A tryptophan, with its broad aromatic ring, is the most distinctive residue at this site on the histidine-containing phosphotransfer protein of pomegranate, Punica granatum. It shares a mostly helical surface with leucines, an isoleucine, a tyrosine and charged side chains. The binder is a 69-residue, two-helix minibinder.

Target sequence: MKRSSLLQQAAATKQTLFDEGVLDDQFLQLEDIYGDPKSLEELITWSFGESAKNIGTIEQLLERASIDFIEVGKALHKLKGTSASIGAKNVLMKVNEMTEQCKTNTVDGCKASLQGLKNEQNDLKEKLTIYLQMKRQAQPGGAA

Starting binder: SDEAIDLVADQMLAGSTYFFAKIRELEERIRSGGEDAEELRRELRLTKERFRRYLEEAFEELKEIRRSQ

Backbone model:
């Protein structure tokens, strides 16, 4: 009973993530490649750590009296790589929007874009973590 | 260094773009049924394994760079 219901809940949660644009079809390819949920969770956890570091770097750069937009662009490029690699659609869209703001050197635009990027990254982290926990609990033995 | 991390990030973006597209292409060819499906499924399995290794190698490289900092 628990396992079959958990599988249904996990599938519904995943469908919601696609419907909301949190994930794209590339995430399905990752799930197929990483059939073991633990290996997929390790990849995703690493990507969250990298994203947090790069967002922190951008925050620090944008707080300087003189903003180095080249360095902001480099940190955004790192976010683009990690976001694209896990199929994080909404986050990737925000990274691209912020990249365009940085090309025009609009400080207020970049700061507003950063807040949007942080919101999408937090949304991804919360929702994807819940899904991966459901998927793990639906496995035989329910590994924690 | 930051430059080494930048290079790994470039590789992850380029590799993800290439491998996702290649996997999608192979899946479409299998679904279309116009070719030897057994050989295409073998190539698909090999491509998926190469992508997994590519990502794991990028992981390990980043860990080593950060450990040396």
């Amino acid at each position: 009973m628990k396992r079959s219901s958990l599988l249904q809940q996990a599938a519904a949660t995943k469908q919601t993530l696609f419907d909301e644009g949190v994930l794209d079809d590339q995430f399905l390819q990752l799930e197929d490649i990483y059939g073991d949920p633990k290996s997929l969770e390790e990849l995703i956890t690493w990507s969250f750590g990298e994203s947090a570091k790069n967002i922190g770097t951008i925050e620090q750069l944008l707080e300087r009296a003189s903003i180095d937009f080249i360095e902001v662009g480099k940190a955004l490029h790192k976010l683009k790589g990690t976001s694209a690699s896990i199929g994080a659609k909404n986050v990737l869209m925000k990274v691209n929007e912020m990249t365009e703001q940085c090309k025009t050197n609009t400080v207020d635009g970049c700061k507003a874009s950063l807040q949007g990027l942080k919101n999408e990254q937090n949304d991804l982290k919360e929702k994807l973590t819940i899904y991966l926990q459901m998927k793990r609990q639906a496995q035989p033995g329910g590994a924690a | 260094s930051d430059e080494a991390i930048d290079l790994v990030a470039d590789q992850m973006l380029a590799g993800s773009t290439y491998f996702f597209a290649k996997i999608r292409e192979l899946e479409e060819r299998i679904r279309s049924g116009g070719e030897d499906a057994e050989e295409l499924r073998r190539e698909l399995r090999l491509t998926k394994e190469r992508f997994r290794r590519y990502l794991e190698e990028a992981f390990e490289e980043l860990k080593e760079i950060r450990r040396s900092q």

All structures here are computed, and every binding outcome is judged from them rather than measured. Each mutant changes the binder and is compared with the current lead, initially the starting design.

## Positions 20 and 69

Would F to L at position 20, with Q to M at position 69, hurt binding? Yes, it's predicted to hurt. In helix 1, the binder's F20 rests against target Q26, Q29, L30 and S85, while its terminal Q69 makes no lasting contact. Leucine may cover that patch less well in this arrangement, but the mutant has no reliable pose to confirm it.

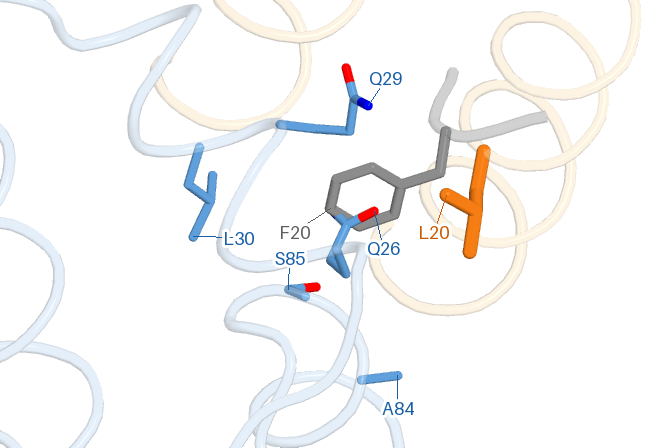
F to L at position 20 near target Q26, Q29, L30 and S85, with the old side chain gray, the new one orange and target residues blue. In every panel, a dashed line is a polar contact in that particular model; only those that persist from model to model count as bonds in the text.

## Positions 3 and 9

Is the mutant with E to A at position 3 and A to D at position 9 going to bind worse? No, about equally, by prediction. Position 3 stays off the target. The binder's A9 touches target K78, whereas D9 forms a salt bridge with target K53 but crowds the like-charged E50. Attraction and repulsion may cancel, and the current lead stays.

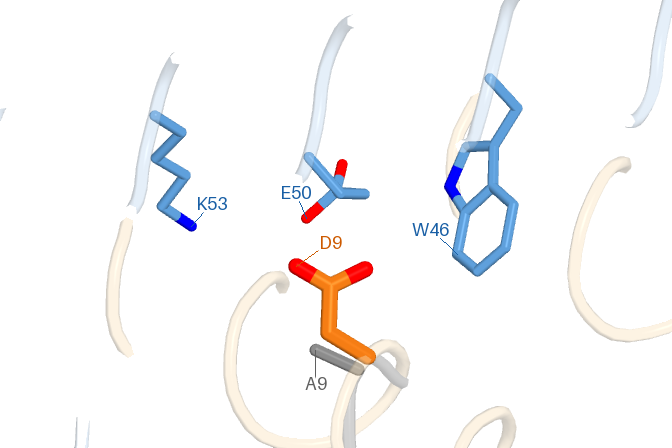
A to D at position 9 beside target W46, E50 and K53, with the old binder laid onto the new pose.

## Positions 27 and 41

What is the predicted effect of E to Q at position 27 and R to K at position 41? Improvement. Position 41 has no steady contact either way. The binder's E27 grazes target Q29, and Q27 also brushes D32, so dropping a negative charge near that aspartate may help, though neither change is tested alone.

In helix 2, the binder's E56 gains a hydrogen bond to target Y34 and its F59 reaches target E50 and T82, while L13 in helix 1 leaves target G81. This mutant becomes the current lead.

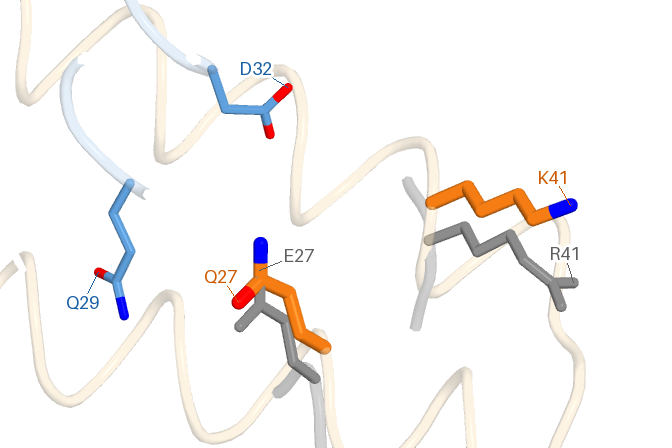
E to Q at position 27 and R to K at position 41, with target Q29 and D32.

## Positions 24 and 66

How would binding shift with R to H at position 24 and R to D at position 66? It is expected to weaken sharply. The binder's R24 only skims target Q26, but its R66 makes a salt bridge with target E50 and a hydrogen bond to N54, despite lying near the positive K53. An aspartate facing E50 could turn attraction into repulsion, although no dependable pose emerges.

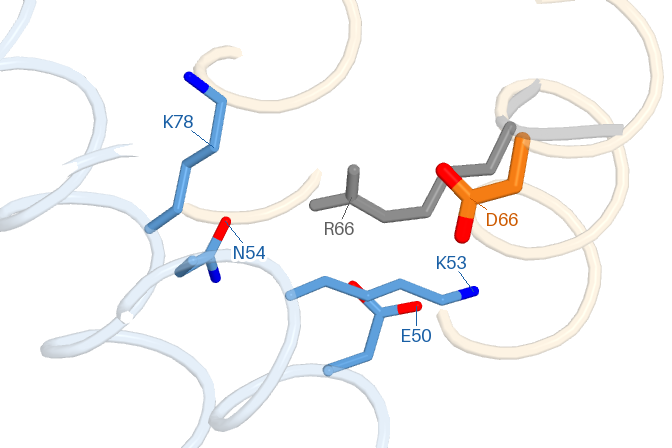
R to D at position 66, laid onto the earlier pose, with target E50, K53, N54 and K78.

## Positions 52 and 63

Is binding worse or better with R to I at position 52 and K to E at position 63? Far worse, the prediction says. The binder's R52 lies against target I33 and Y34, hydrogen bonding with Y34 through backbone and with S39. Its K63 leans on target W46. Isoleucine lacks arginine's reach and polar tip, and glutamate reverses a charge. Either could matter, and the mutant's placement is uncertain.

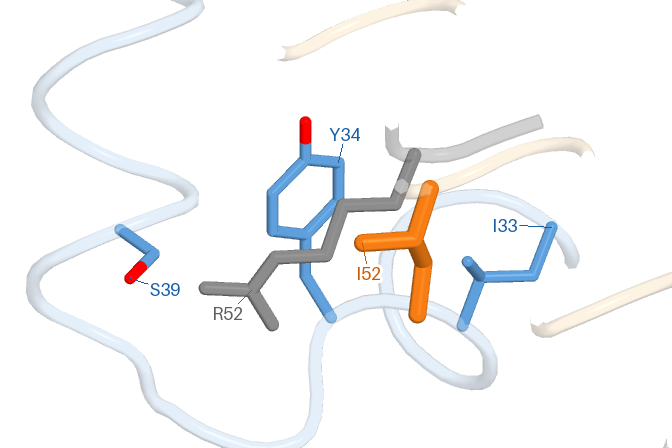
R to I at position 52, with target I33, Y34 and S39.

## Position 12

Would M to N at position 12 hurt how the binder sticks? Yes, it's predicted to hurt badly. In helix 1, the binder's M12 presses against target T82. Asparagine is shorter, polar and less suited to a helix, so lost nonpolar packing is a plausible cause. The model cannot place this mutant with confidence.

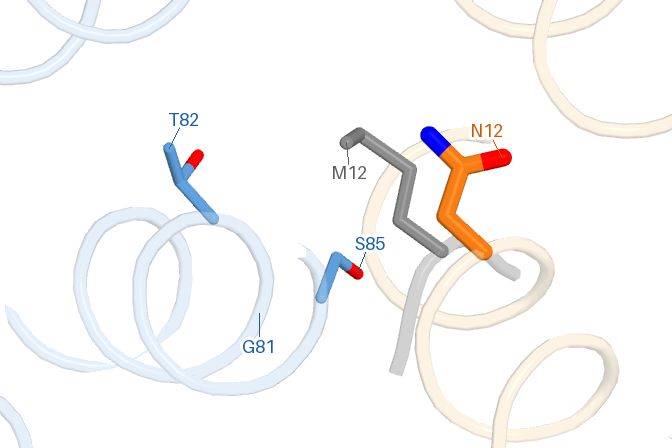
M to N at position 12, with target G81, T82 and S85.

## Positions 23 and 56

Is the mutant with I to Q at position 23 and E to M at position 56 going to bind worse? Yes, much worse in the model, with no trustworthy pose. The binder's I23 nestles against target Q29 and I33, and its E56 hydrogen bonds to target Y34. One change makes a greasy contact polar and the other removes a good hydrogen bond acceptor, so either could be responsible.

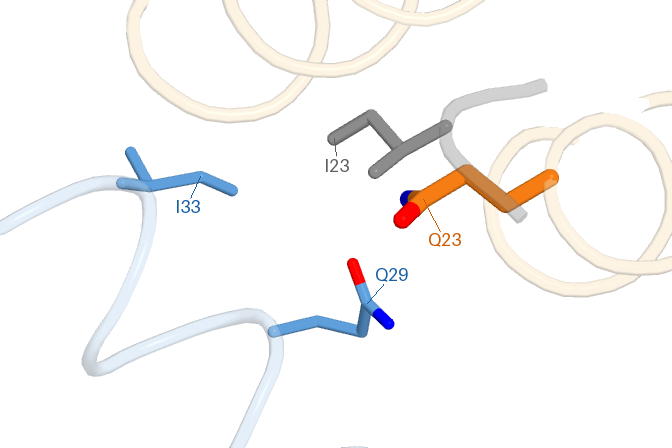
I to Q at position 23, with target Q29 and I33.

## Positions 48 and 66

What is the computed consequence of K to M at position 48 and R to K at position 66, in brief? Steep decline. The binder's K48 forms a salt bridge with target D32 and lies along I33. Methionine could keep the packing but not the bridge. Lysine at 66 keeps the charge, yet may not span target E50 and N54 as arginine does. With no settled pose, both explanations remain inferences.

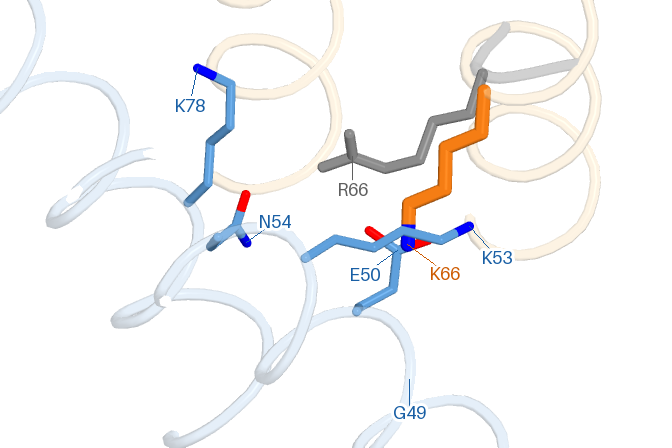
R to K at position 66, laid onto the earlier pose, with target E50, K53, N54 and K78.

## Position 12 again

How would binding shift if the binder took on M to S at position 12? It would likely weaken a great deal, and no convincing pose is found. Serine has little bulk to replace methionine against target T82. With asparagine also faring poorly, this position appears to need a sizeable nonpolar side chain.

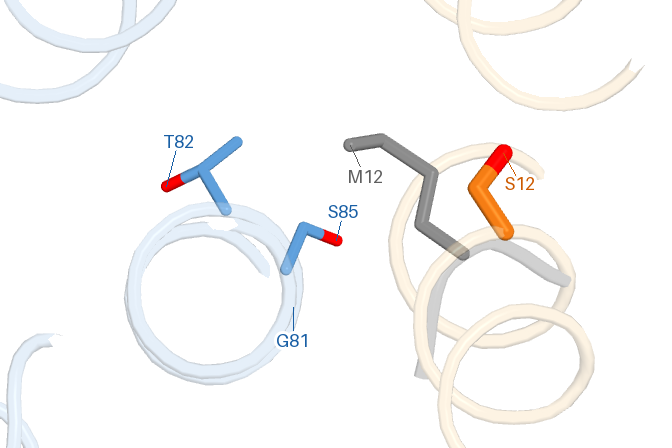
M to S at position 12, laid onto the earlier pose, with target G81, T82 and S85.

## Positions 52 and 62

Is binding worse or better with R to E at position 52 and L to M at position 62? Predicted to be far worse. Glutamate cannot donate the hydrogen bonds that the binder's R52 offers around target Y34 and S39, and it brings negative charge to an acidic region. The binder's L62, which touches target E50, changes more mildly, but the pose is too uncertain to apportion the loss.

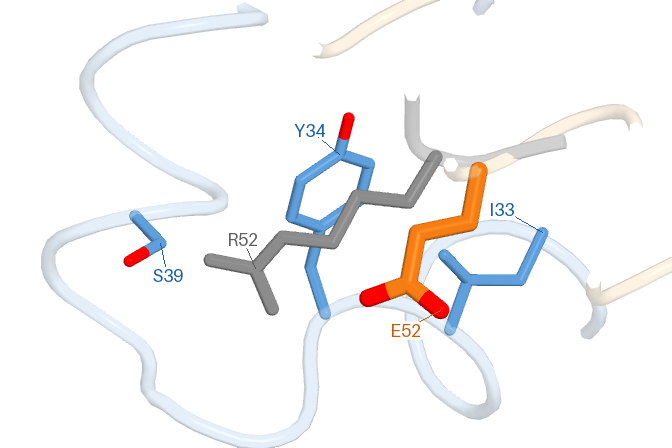
R to E at position 52, with target I33, Y34 and S39.

## Position 16

Would S to L at position 16 hurt binding? No, it should help greatly, according to the model. The binder's S16, midway along helix 1, hydrogen bonds to target S85. L16 instead fits against target L43, W46 and S85, and burying that nonpolar surface probably outweighs the lost bond.

The pose shifts too. The binder's M12 now meets target W46, and its I5 and A9 leave target K78. Its D6 switches salt bridges from target K78 to K53, while its D10 takes over K78. This mutant becomes the current lead.

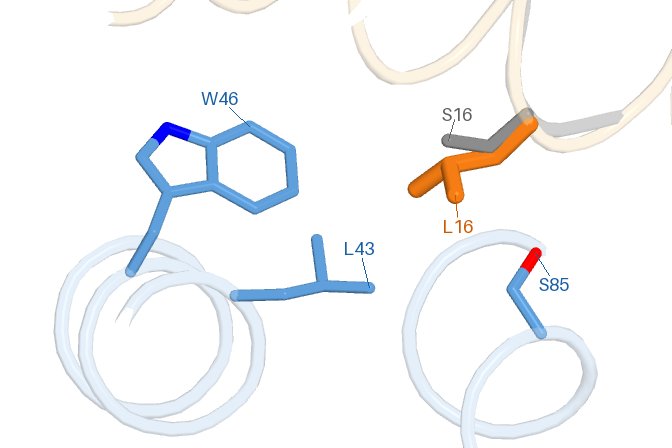
S to L at position 16 with target L43, W46 and S85, the old binder laid onto the new pose.

## Position 62

Is the mutant with L to M at position 62 going to bind worse? Yes, worse by prediction. The binder's L62 hardly reaches target W46, whereas M62 packs against the ring, as does the binder's A9. The added contacts don't explain the decline, and the current lead stays.

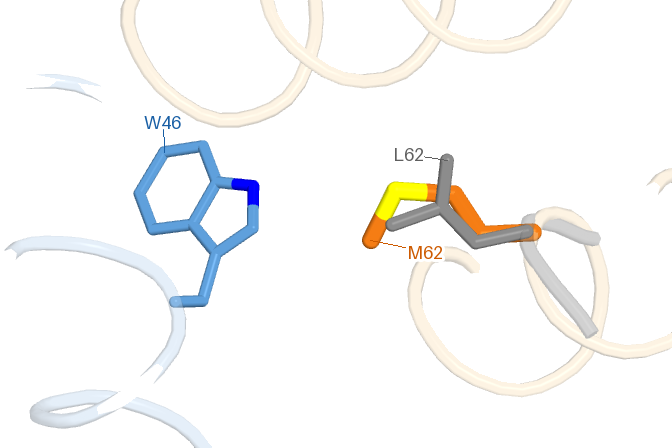
L to M at position 62, with target W46.

## Positions 52 and 63 again

What, briefly, is the predicted result of R to Y at position 52 and K to Q at position 63? Severe decline. The binder's Y52 still lies against target I33 and Y34, but loses arginine's hydrogen bond to the I33 backbone. Its K63, which bridges to target E42 in this pose, becomes a glutamine that scarcely reaches it. The binder's L16 also slips off target L43. Packing at 52 apparently cannot make up for these combined losses.

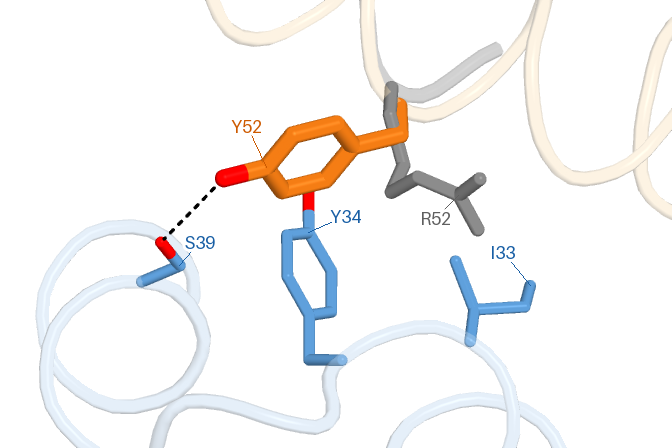
R to Y at position 52, with target I33, Y34 and S39.

## Positions 12 and 20

How would binding shift with M to I at position 12 and F to L at position 20? It is predicted to strengthen. The binder's I12 stays nonpolar and keeps contact with target W46. Its F20 spreads over target Q26, Q29, L30 and I33, while L20 settles on L30 and S85. The binder's F51 gains target L30 and Y34, as its L55 leaves Y34.

Leucine at 20 was part of a weaker mutant earlier, so its value may depend on the shifted pose or the accompanying change. Both changes carry forward into the current lead.

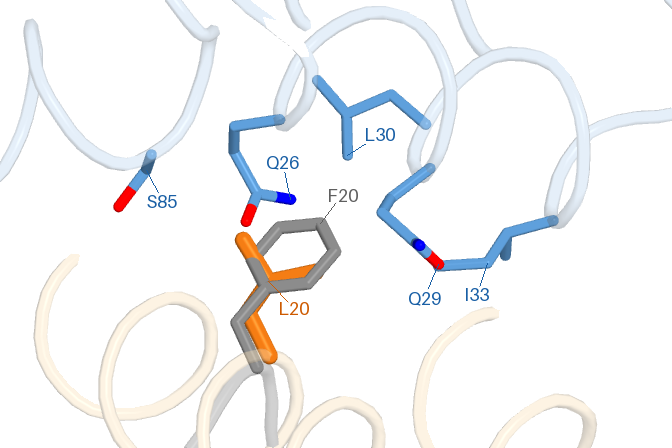
F to L at position 20, with target Q26, Q29, L30, I33 and S85.

## Positions 17 and 62

Is binding worse or better with T to I at position 17 and L to M at position 62? Neither; it is predicted to be about unchanged. The binder's T17 grazes target S85, and I17 adds only a faint touch on G81. Its M62 again packs against target W46 with no evident benefit, so the current lead stays.

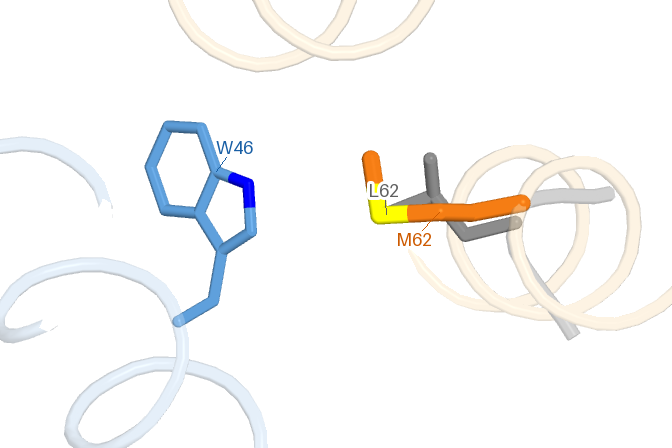
L to M at position 62, with target W46.

## Position 10

Would D to P at position 10 hurt binding? Yes, it's predicted to hurt severely. The binder's D10 forms a salt bridge with target K78, and P10 keeps no steady contact. Proline also lacks the backbone hydrogen that a helix relies on, so distortion of helix 1 may add to the cost.

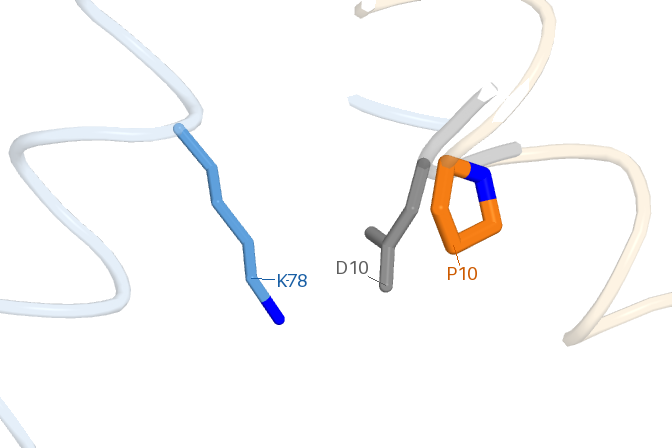
D to P at position 10, with target K78.

## Positions 23 and 55

Is the mutant with I to S at position 23 and L to Y at position 55 going to bind worse? Yes, far worse as modelled. The binder's I23 packs against target I33, but S23 merely brushes Q29. Its L55 sits on target L43, whereas the bulkier Y55 only skims Y34, and its R52 loses packing on Y34 too. Both changes give up nonpolar contacts, which probably explains the drop.

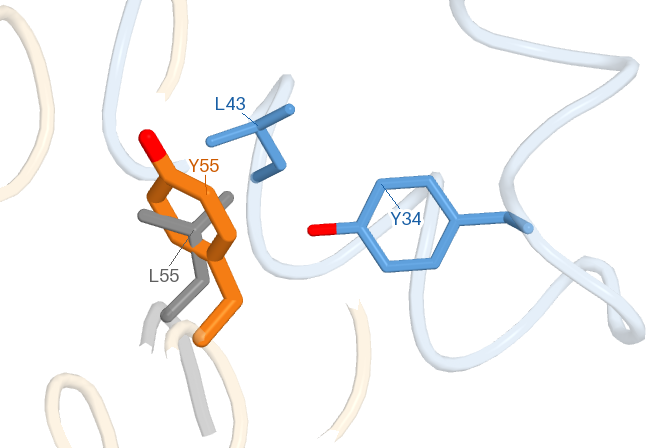
L to Y at position 55, with target Y34 and L43.

## What this target wants

The best design carries M to I at position 12, S to L at position 16, F to L at position 20, E to Q at position 27 and R to K at position 41. It is predicted to bind far better than the start, with a confidently modelled interface.

Final binder: SDEAIDLVADQILAGLTYFLAKIRELQERIRSGGEDAEELKRELRLTKERFRRYLEEAFEELKEIRRSQ

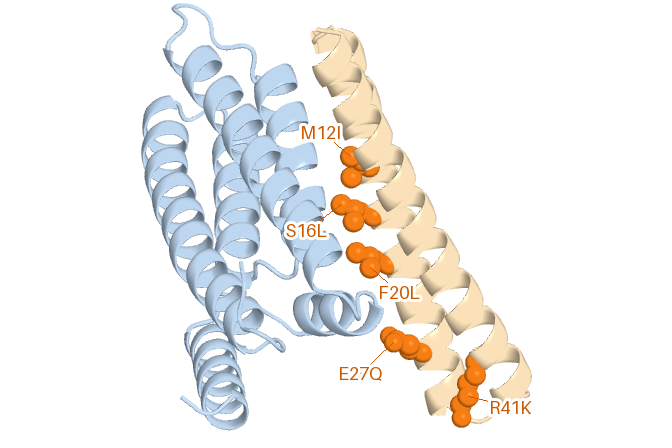
The whole final complex, with the target pale blue, the binder pale orange and side chains that differ from the start as orange spheres.

The predictions favor a nonpolar core. The clearest gain comes from leucine at binder position 16, against target L43 and W46. Around it, the binder's I12 and F59 meet target W46, its L55 meets L43, and its L20, I23 and F51 cover the patch around target L30, I33 and Y34. The binder's L13 rests on target K78 and G81.

At the rim, the models favor matched charges: binder D6 and D10 opposite target K53 and K78, and binder K48 and K63 opposite target D32 and E42. The binder's neutral Q27 hydrogen bonds to target Q29, and its R52 combines packing with a bond to the target's I33 backbone.

The predictions argue against small polar residues at binder position 12, proline at 10 and methionine at 62 on its own. They also disfavor polar residues at 23, tyrosine at 55 and replacing the basic residues at 48, 52, 63 or, in the earlier pose, 66, though that evidence comes only from paired changes.